Target, the phage head-tail connector protein from Bacillales: MNLQELKIRLKINDSSQDEKLEVDLEDAISYVQEYCHNDFKEGFPSTVKRAIALIVKSMNENSNVSSQSLGDMSKSFFEGATMKEAHCYLKSYRKARFL

Starting nanobody, numbered sequentially along its chain: EVQLVESGGGVVQPGGSLRLSCAASGFTLDNAFQYWYRQAAGIERELIASIAIIGETDYVDSVKGRFTISRDNSENTMYLQMNSLRAEDTGLYYCTAKEFIYPGGRYPLSPEYWGQGTLVTVSS

Binding has not been measured; every structure and outcome here is a computed prediction.

## Trial 1: E56D and P103W

In the nanobody's CDR2, E56 hydrogen-bonds to target Y35 and forms a salt bridge with target R94, while P103 in CDR3 has no steady contact. What do E56D and P103W do?

Prediction: The variant is predicted to bind better and becomes the current lead. D56 keeps the bond to target Y35, pairs with K91 and bonds to R94 through its own backbone. W103 only grazes target L70. The shorter acid may fit this basic patch better, though neither change is tested alone.

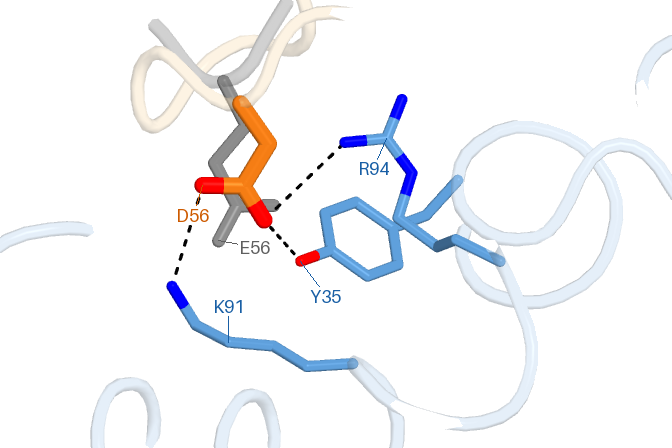
E56D beside target Y35, K91 and R94, with the old side chain gray, the new one orange and target residues blue. Here and below, any dashes link polar atoms that lie close in one sampled model; the text follows the consensus of the predictions, so the two can differ.

## Trial 2: F100R and Y107P

In CDR3, F100 rests against target Y31, F77 and F78, while Y107 touches target M59 and F77 and bonds through its backbone to D27. How do F100R and Y107P fare?

Prediction: The calculation strongly disfavors them, and the pose shifts. R100 finds no steady partner, and P107 merely brushes target D27. Losing both rings probably uncovers a hydrophobic patch, and proline cannot donate a backbone hydrogen bond.

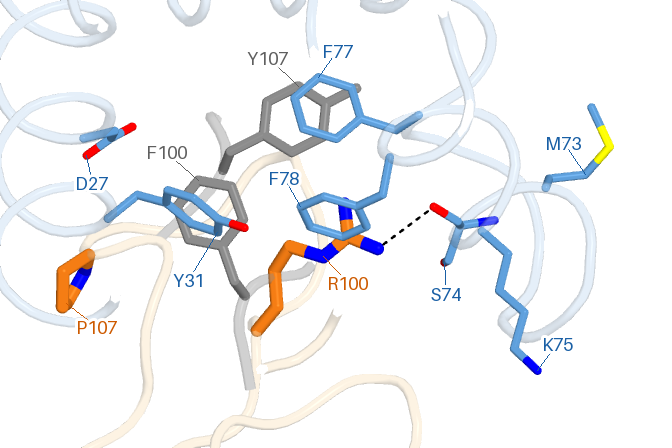
F100R and Y107P with target D27, Y31, F77 and F78.

## Trial 3: A32V and I54F

A32 in CDR1 has no steady contact, and I54 in CDR2 touches target Y35 and H87. What follows from enlarging both with A32V and I54F?

Prediction: Computed binding is about the same, so the current lead stays. V32 remains without a partner, while F54 meets target F77, F78, E79 and H87. Binder I53 and F100 lose their contact with target F78, so gains and losses may cancel.

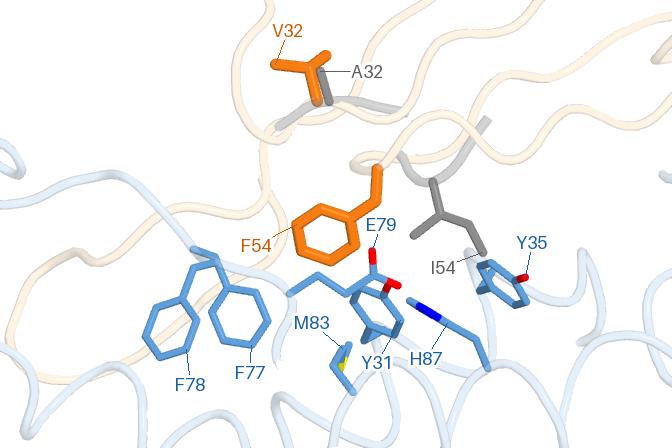
I54F and A32V with target Y35, F77, F78, E79 and H87.

## Trial 4: I54Y and Y107F

Binder I54 lies against target Y35 and H87, and binder Y107 contacts target D27, M59 and F77. What is the effect of I54Y with Y107F?

Prediction: This pair is predicted to bind far worse. Y54 touches only target F78. F107 keeps its partners and adds target Y31 and I55, but binder R106 loses a salt bridge to target E26, and binder L109 leaves target S30 and E34. These losses may outweigh the added packing.

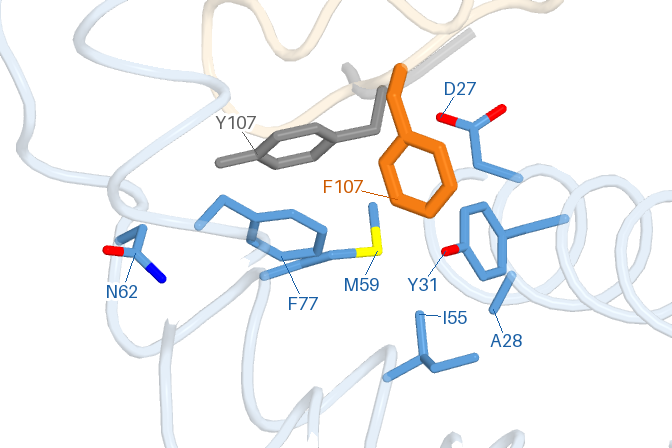
Y107F among target D27, Y31, I55, M59 and F77.

## Trial 5: F100Y and Y102L

Binder F100 sits on target Y31, F77 and F78, and its CDR3 neighbor Y102 touches target M73 and makes a backbone hydrogen bond to S74. What happens with F100Y and Y102L?

Prediction: The variant is disfavored by the calculation. Y100 keeps target Y31 and F78 but loses F77, while L102 touches target M73 and S74 without the hydrogen bond. A hydroxyl may suit the aromatic patch poorly, although either change could be responsible.

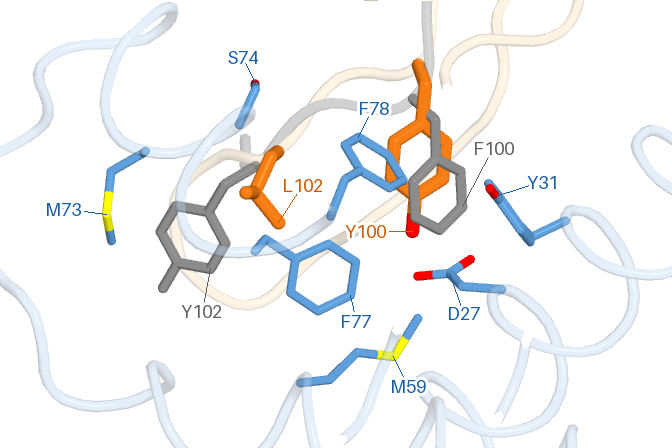
F100Y and Y102L with target Y31, M73, S74, F77 and F78.

## Trial 6: D58F and I101L

D58 in CDR2 only skims target H37 and R94, and I101 in CDR3 touches target L70. How does the design respond to D58F and I101L?

Prediction: The calculation favors the pair, and both changes enter the current lead. F58 lies against target H37, R94, K95 and A96, whereas L101 just brushes target S74. Binder framework residues Y37 and R45 also engage target L99. The ring is the likelier contributor, since it can cover histidine and the hydrocarbon stems of basic side chains.

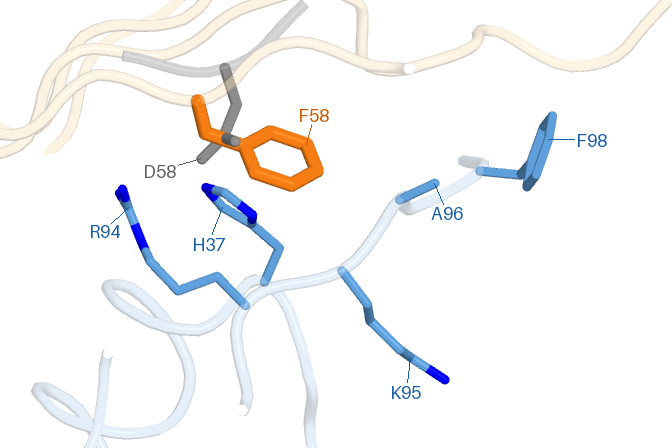
D58F with target H37, R94, K95 and A96.

## Trial 7: Y35N and D56R

The binder's Y35, in CDR1, hydrogen-bonds to target E34 and touches H37, while binder D56 bonds to the target's own Y35. What comes of Y35N and D56R?

Prediction: Predicted binding is far worse, and the nanobody cannot be placed reliably, leaving its contacts unknown. Asparagine may be too short to reach target E34, and arginine would bring positive charge near target K91 and R94.

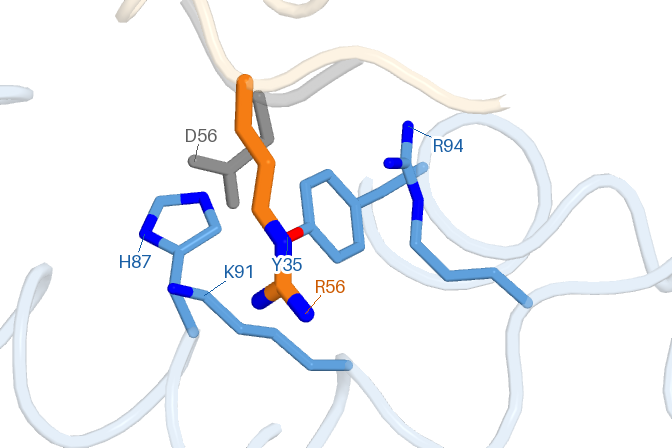
D56R, overlaid on the earlier design's pose, with target Y35, H87, K91 and R94.

## Trial 8: F58D and Y102R

Binder F58 covers target H37 and R94 through A96, and binder Y102 now touches target L70 and M73. What if F58D and Y102R replace both rings with charges?

Prediction: The result is predicted to bind worse. D58 forms a salt bridge with target R94 and touches F98, while R102 meets target V65 and M73. Binder Y37 and R45 release target L99, which suggests that a charge pair does not replace the ring's support for the target's tail.

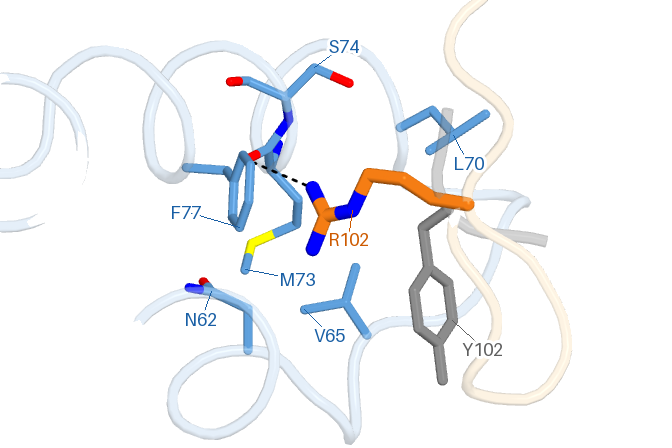
Y102R near target V65, L70 and M73.

## Trial 9: A52K, D56Y and P108R

In CDR2, A52 touches target Y35 and D56 hydrogen-bonds to it, while P108 in CDR3 grazes target D27. How do the bulkier A52K, D56Y and P108R perform?

Prediction: They are heavily disfavored by the calculation, and the nanobody shifts. K52 bonds to target H37, Y56 touches target Y35 and H87 without the old hydrogen bond, and R108 hardly reaches target D27. Crowding around target Y35 is a plausible cause.

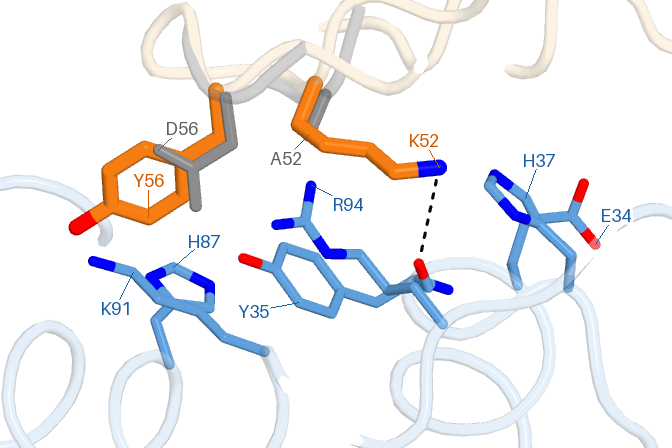
A52K and D56Y with target Y35, H37 and H87.

## Trial 10: F58N and Y107E

Binder F58 contacts target H37 and R94 through A96, and binder Y107 contacts target D27, M59 and F77. Where do F58N and Y107E leave the design?

Prediction: It is predicted to bind far worse, and no dependable arrangement emerges. Two separate patches presumably lose their aromatic packing, and E107 may also be repelled by target D27.

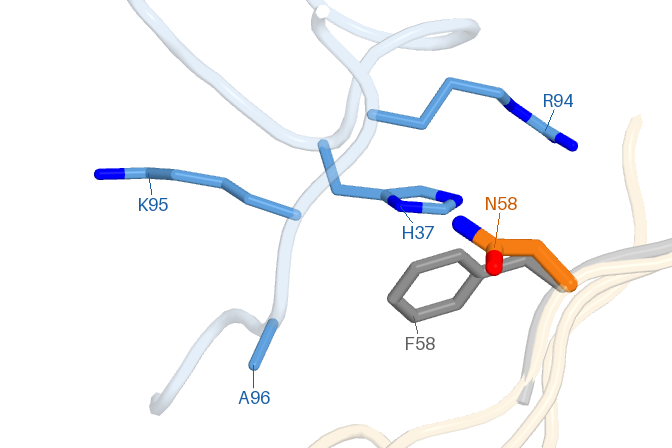
F58N, overlaid on the earlier design's pose, with target H37, R94, K95 and A96.

## Trial 11: F33Q, I54N and P108S

F33 in CDR1 rests on target Y31, E34 and Y35, binder I54 touches target Y35, F78 and H87, and binder P108 skims target D27. What do the polar changes F33Q, I54N and P108S bring?

Prediction: The calculation shows little preference, and the current lead stays. Q33 bonds to the backbone of target E34, N54 bonds to target E79 and H87, and S108 remains marginal. New hydrogen bonds may compensate for the lost packing.

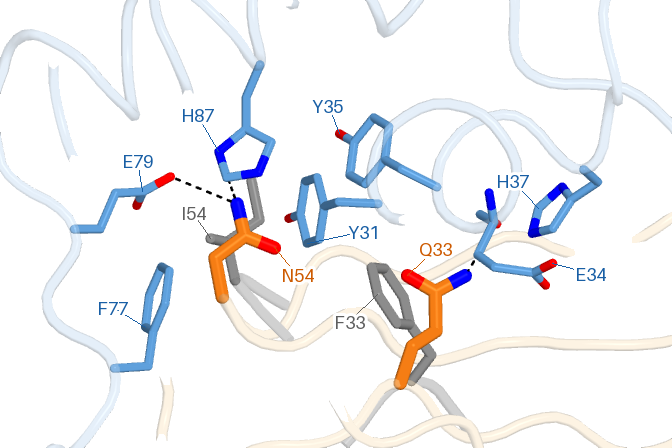
I54N and F33Q with target Y31, E34, Y35, E79 and H87.

## Trial 12: A32V, I54F and P108T

Binder A32 has no steady partner, I54 meets target Y35, F78 and H87, and binder P108 brushes target D27. What happens when A32V, I54F and P108T are combined?

Prediction: The combination is predicted to bind better and becomes the current lead. F54 nestles among target F77, F78, E79, M83 and H87, while V32 and T108 make no steady contact. The ring may fill this largely hydrophobic site better. However, A32V with I54F is neutral in trial 3, so P108T or the changes kept from trial 6 may matter too.

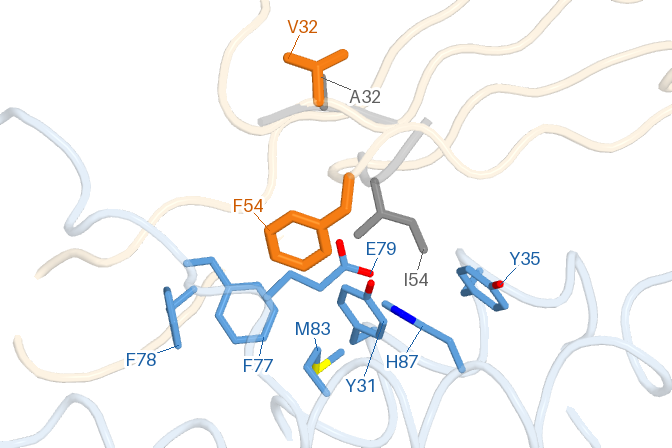
I54F and A32V with target F77, F78, E79, M83 and H87.

## Trial 13: F54Y and Y102G

Binder F54 sits among target F77, F78, E79, M83 and H87, and binder Y102 now leans on target K75. How do F54Y and Y102G compare?

Prediction: The calculation disfavors them. Y54 hydrogen-bonds to the target backbone at S74, K75, F77 and F78 but loses M83, and G102 has no steady contact. The new bonds may not repay the cost of burying a hydroxyl, and glycine may loosen CDR3.

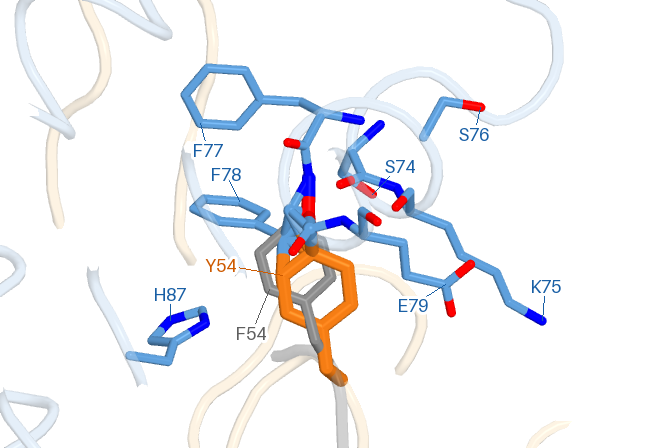
F54Y with target S74, K75, F77, F78 and H87.

## Trial 14: Y102K and L109N

In CDR3, Y102 touches target K75, and L109 lies against target S30 and E34. What is the result of Y102K and L109N?

Prediction: Worse binding is predicted. Neither new side chain holds a contact, binder R106 loses its salt bridge to target D27, and binder Y107 leaves target F77. The replaced residues may help position the whole loop.

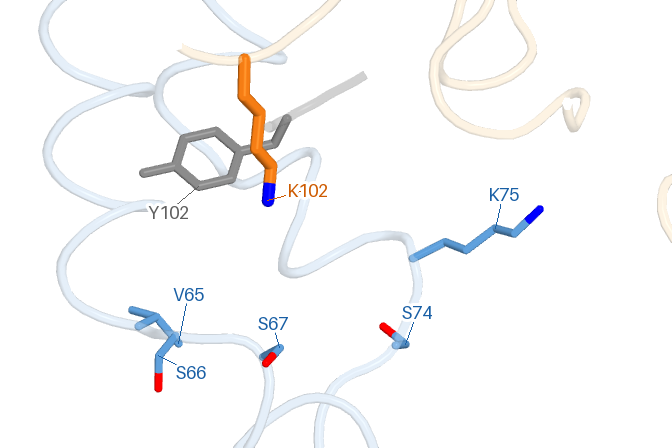
Y102K near target V65, S74 and K75.

## Trial 15: F58D and L101I

Binder F58 spans target H37 and R94 through A96, while binder L101 has no steady contact. What if F58D and L101I restore the starting residues?

Prediction: The reversal is strongly disfavored by the calculation. D58 only skims the ring's former partners, and I101 has none. Binder L47 and T57 lose backbone hydrogen bonds to target R97 and R94, respectively, suggesting again that F58 helps secure the target's tail.

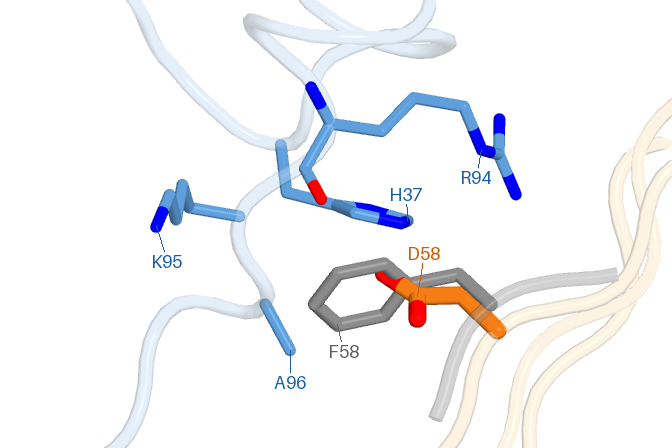
F58D with target H37, R94, K95 and A96.

## Trial 16: F54Y and Y102R

Binder F54 contacts target F77 through E79, M83 and H87, and binder Y102 contacts target K75. How does F54Y fare alongside Y102R?

Prediction: This variant is predicted to bind far worse. Y54 retains only target F78 and H87, while R102 bonds to the backbone of target S63 and V65. Reduced packing may be the cause, but the cost cannot be assigned to either change.

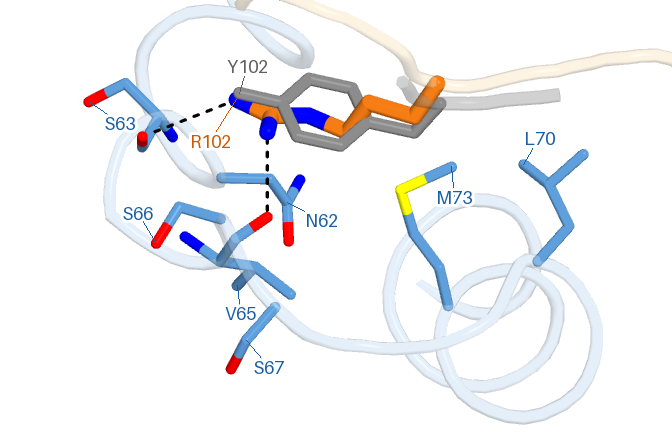
Y102R near target S63, V65, L70 and M73.

## Trial 17: F58D and L101V

Binder F58 rests on target H37 and R94 through A96, and binder L101 lacks a steady partner. What do F58D and L101V produce?

Prediction: Computed binding is far worse. D58 makes a salt bridge with target R94 and V101 has no steady contact, while binder Y37 and R45 lose their hold on the target's tail at R97 and L99. Every variant that removes F58 is disfavored, which points to the ring, although a second change always accompanies it.

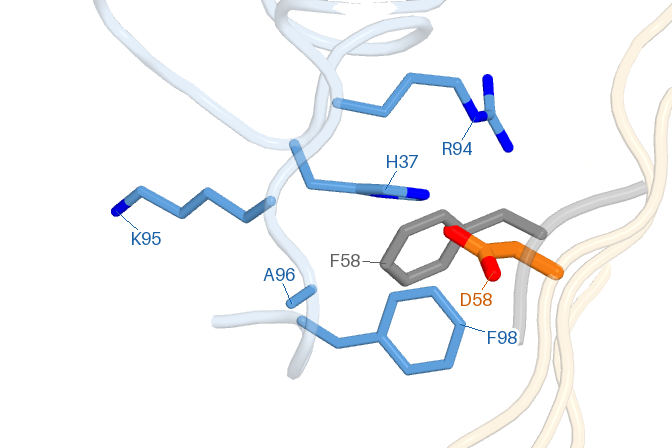
F58D with target H37, R94, A96 and F98.

## The resulting design

The best design overall is the one from trial 12: EVQLVESGGGVVQPGGSLRLSCAASGFTLDNVFQYWYRQAAGIERELIASIAIFGDTFYVDSVKGRFTISRDNSENTMYLQMNSLRAEDTGLYYCTAKEFLYWGGRYTLSPEYWGQGTLVTVSS

It carries A32V, I54F, E56D, D58F, I101L, P103W and P108T. It is predicted to bind far better than the starting nanobody, with a confidently modelled interface.

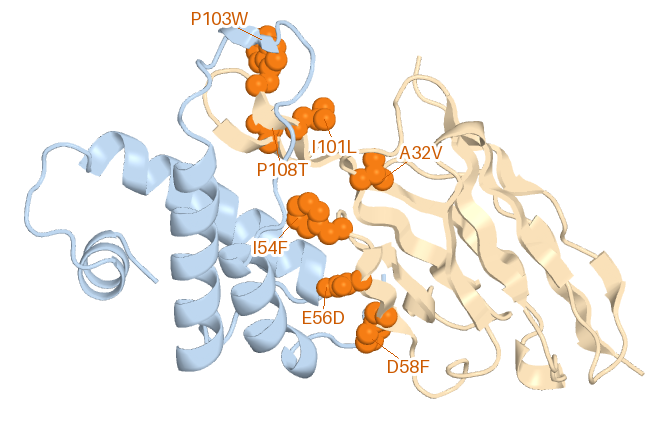
The whole final complex, with the target pale blue, the binder pale orange and the side chains that differ from the start as orange spheres.

## What does this target want from a binder?

The predictions favor aromatic packing at several patches: binder F58 on target H37 and R94 through A96, binder F100 on target Y31 and F77, and binder Y107 on target M59 and F77. Binder position 54 is more permissive. Phenylalanine features in the best design, and isoleucine and asparagine appear workable.

Around these rings, the favored design keeps polar partners: binder D56 for target Y35, binder Y35 and K98 for target E34, and binder R106 for target E26 and D27. The nanobody framework also contributes, with L47 and R45 pairing backbone to backbone with target R97 and L99.

On the binder, the calculations argue against small polar residues at 58, tyrosine at 54, bulky residues at 52 and 56, and replacing Y35, F100, Y102, Y107 or L109. Because the changes come in combinations, each preference is an inference. Across these trials, a new salt bridge or hydrogen bond seldom makes up for a lost ring in predicted binding.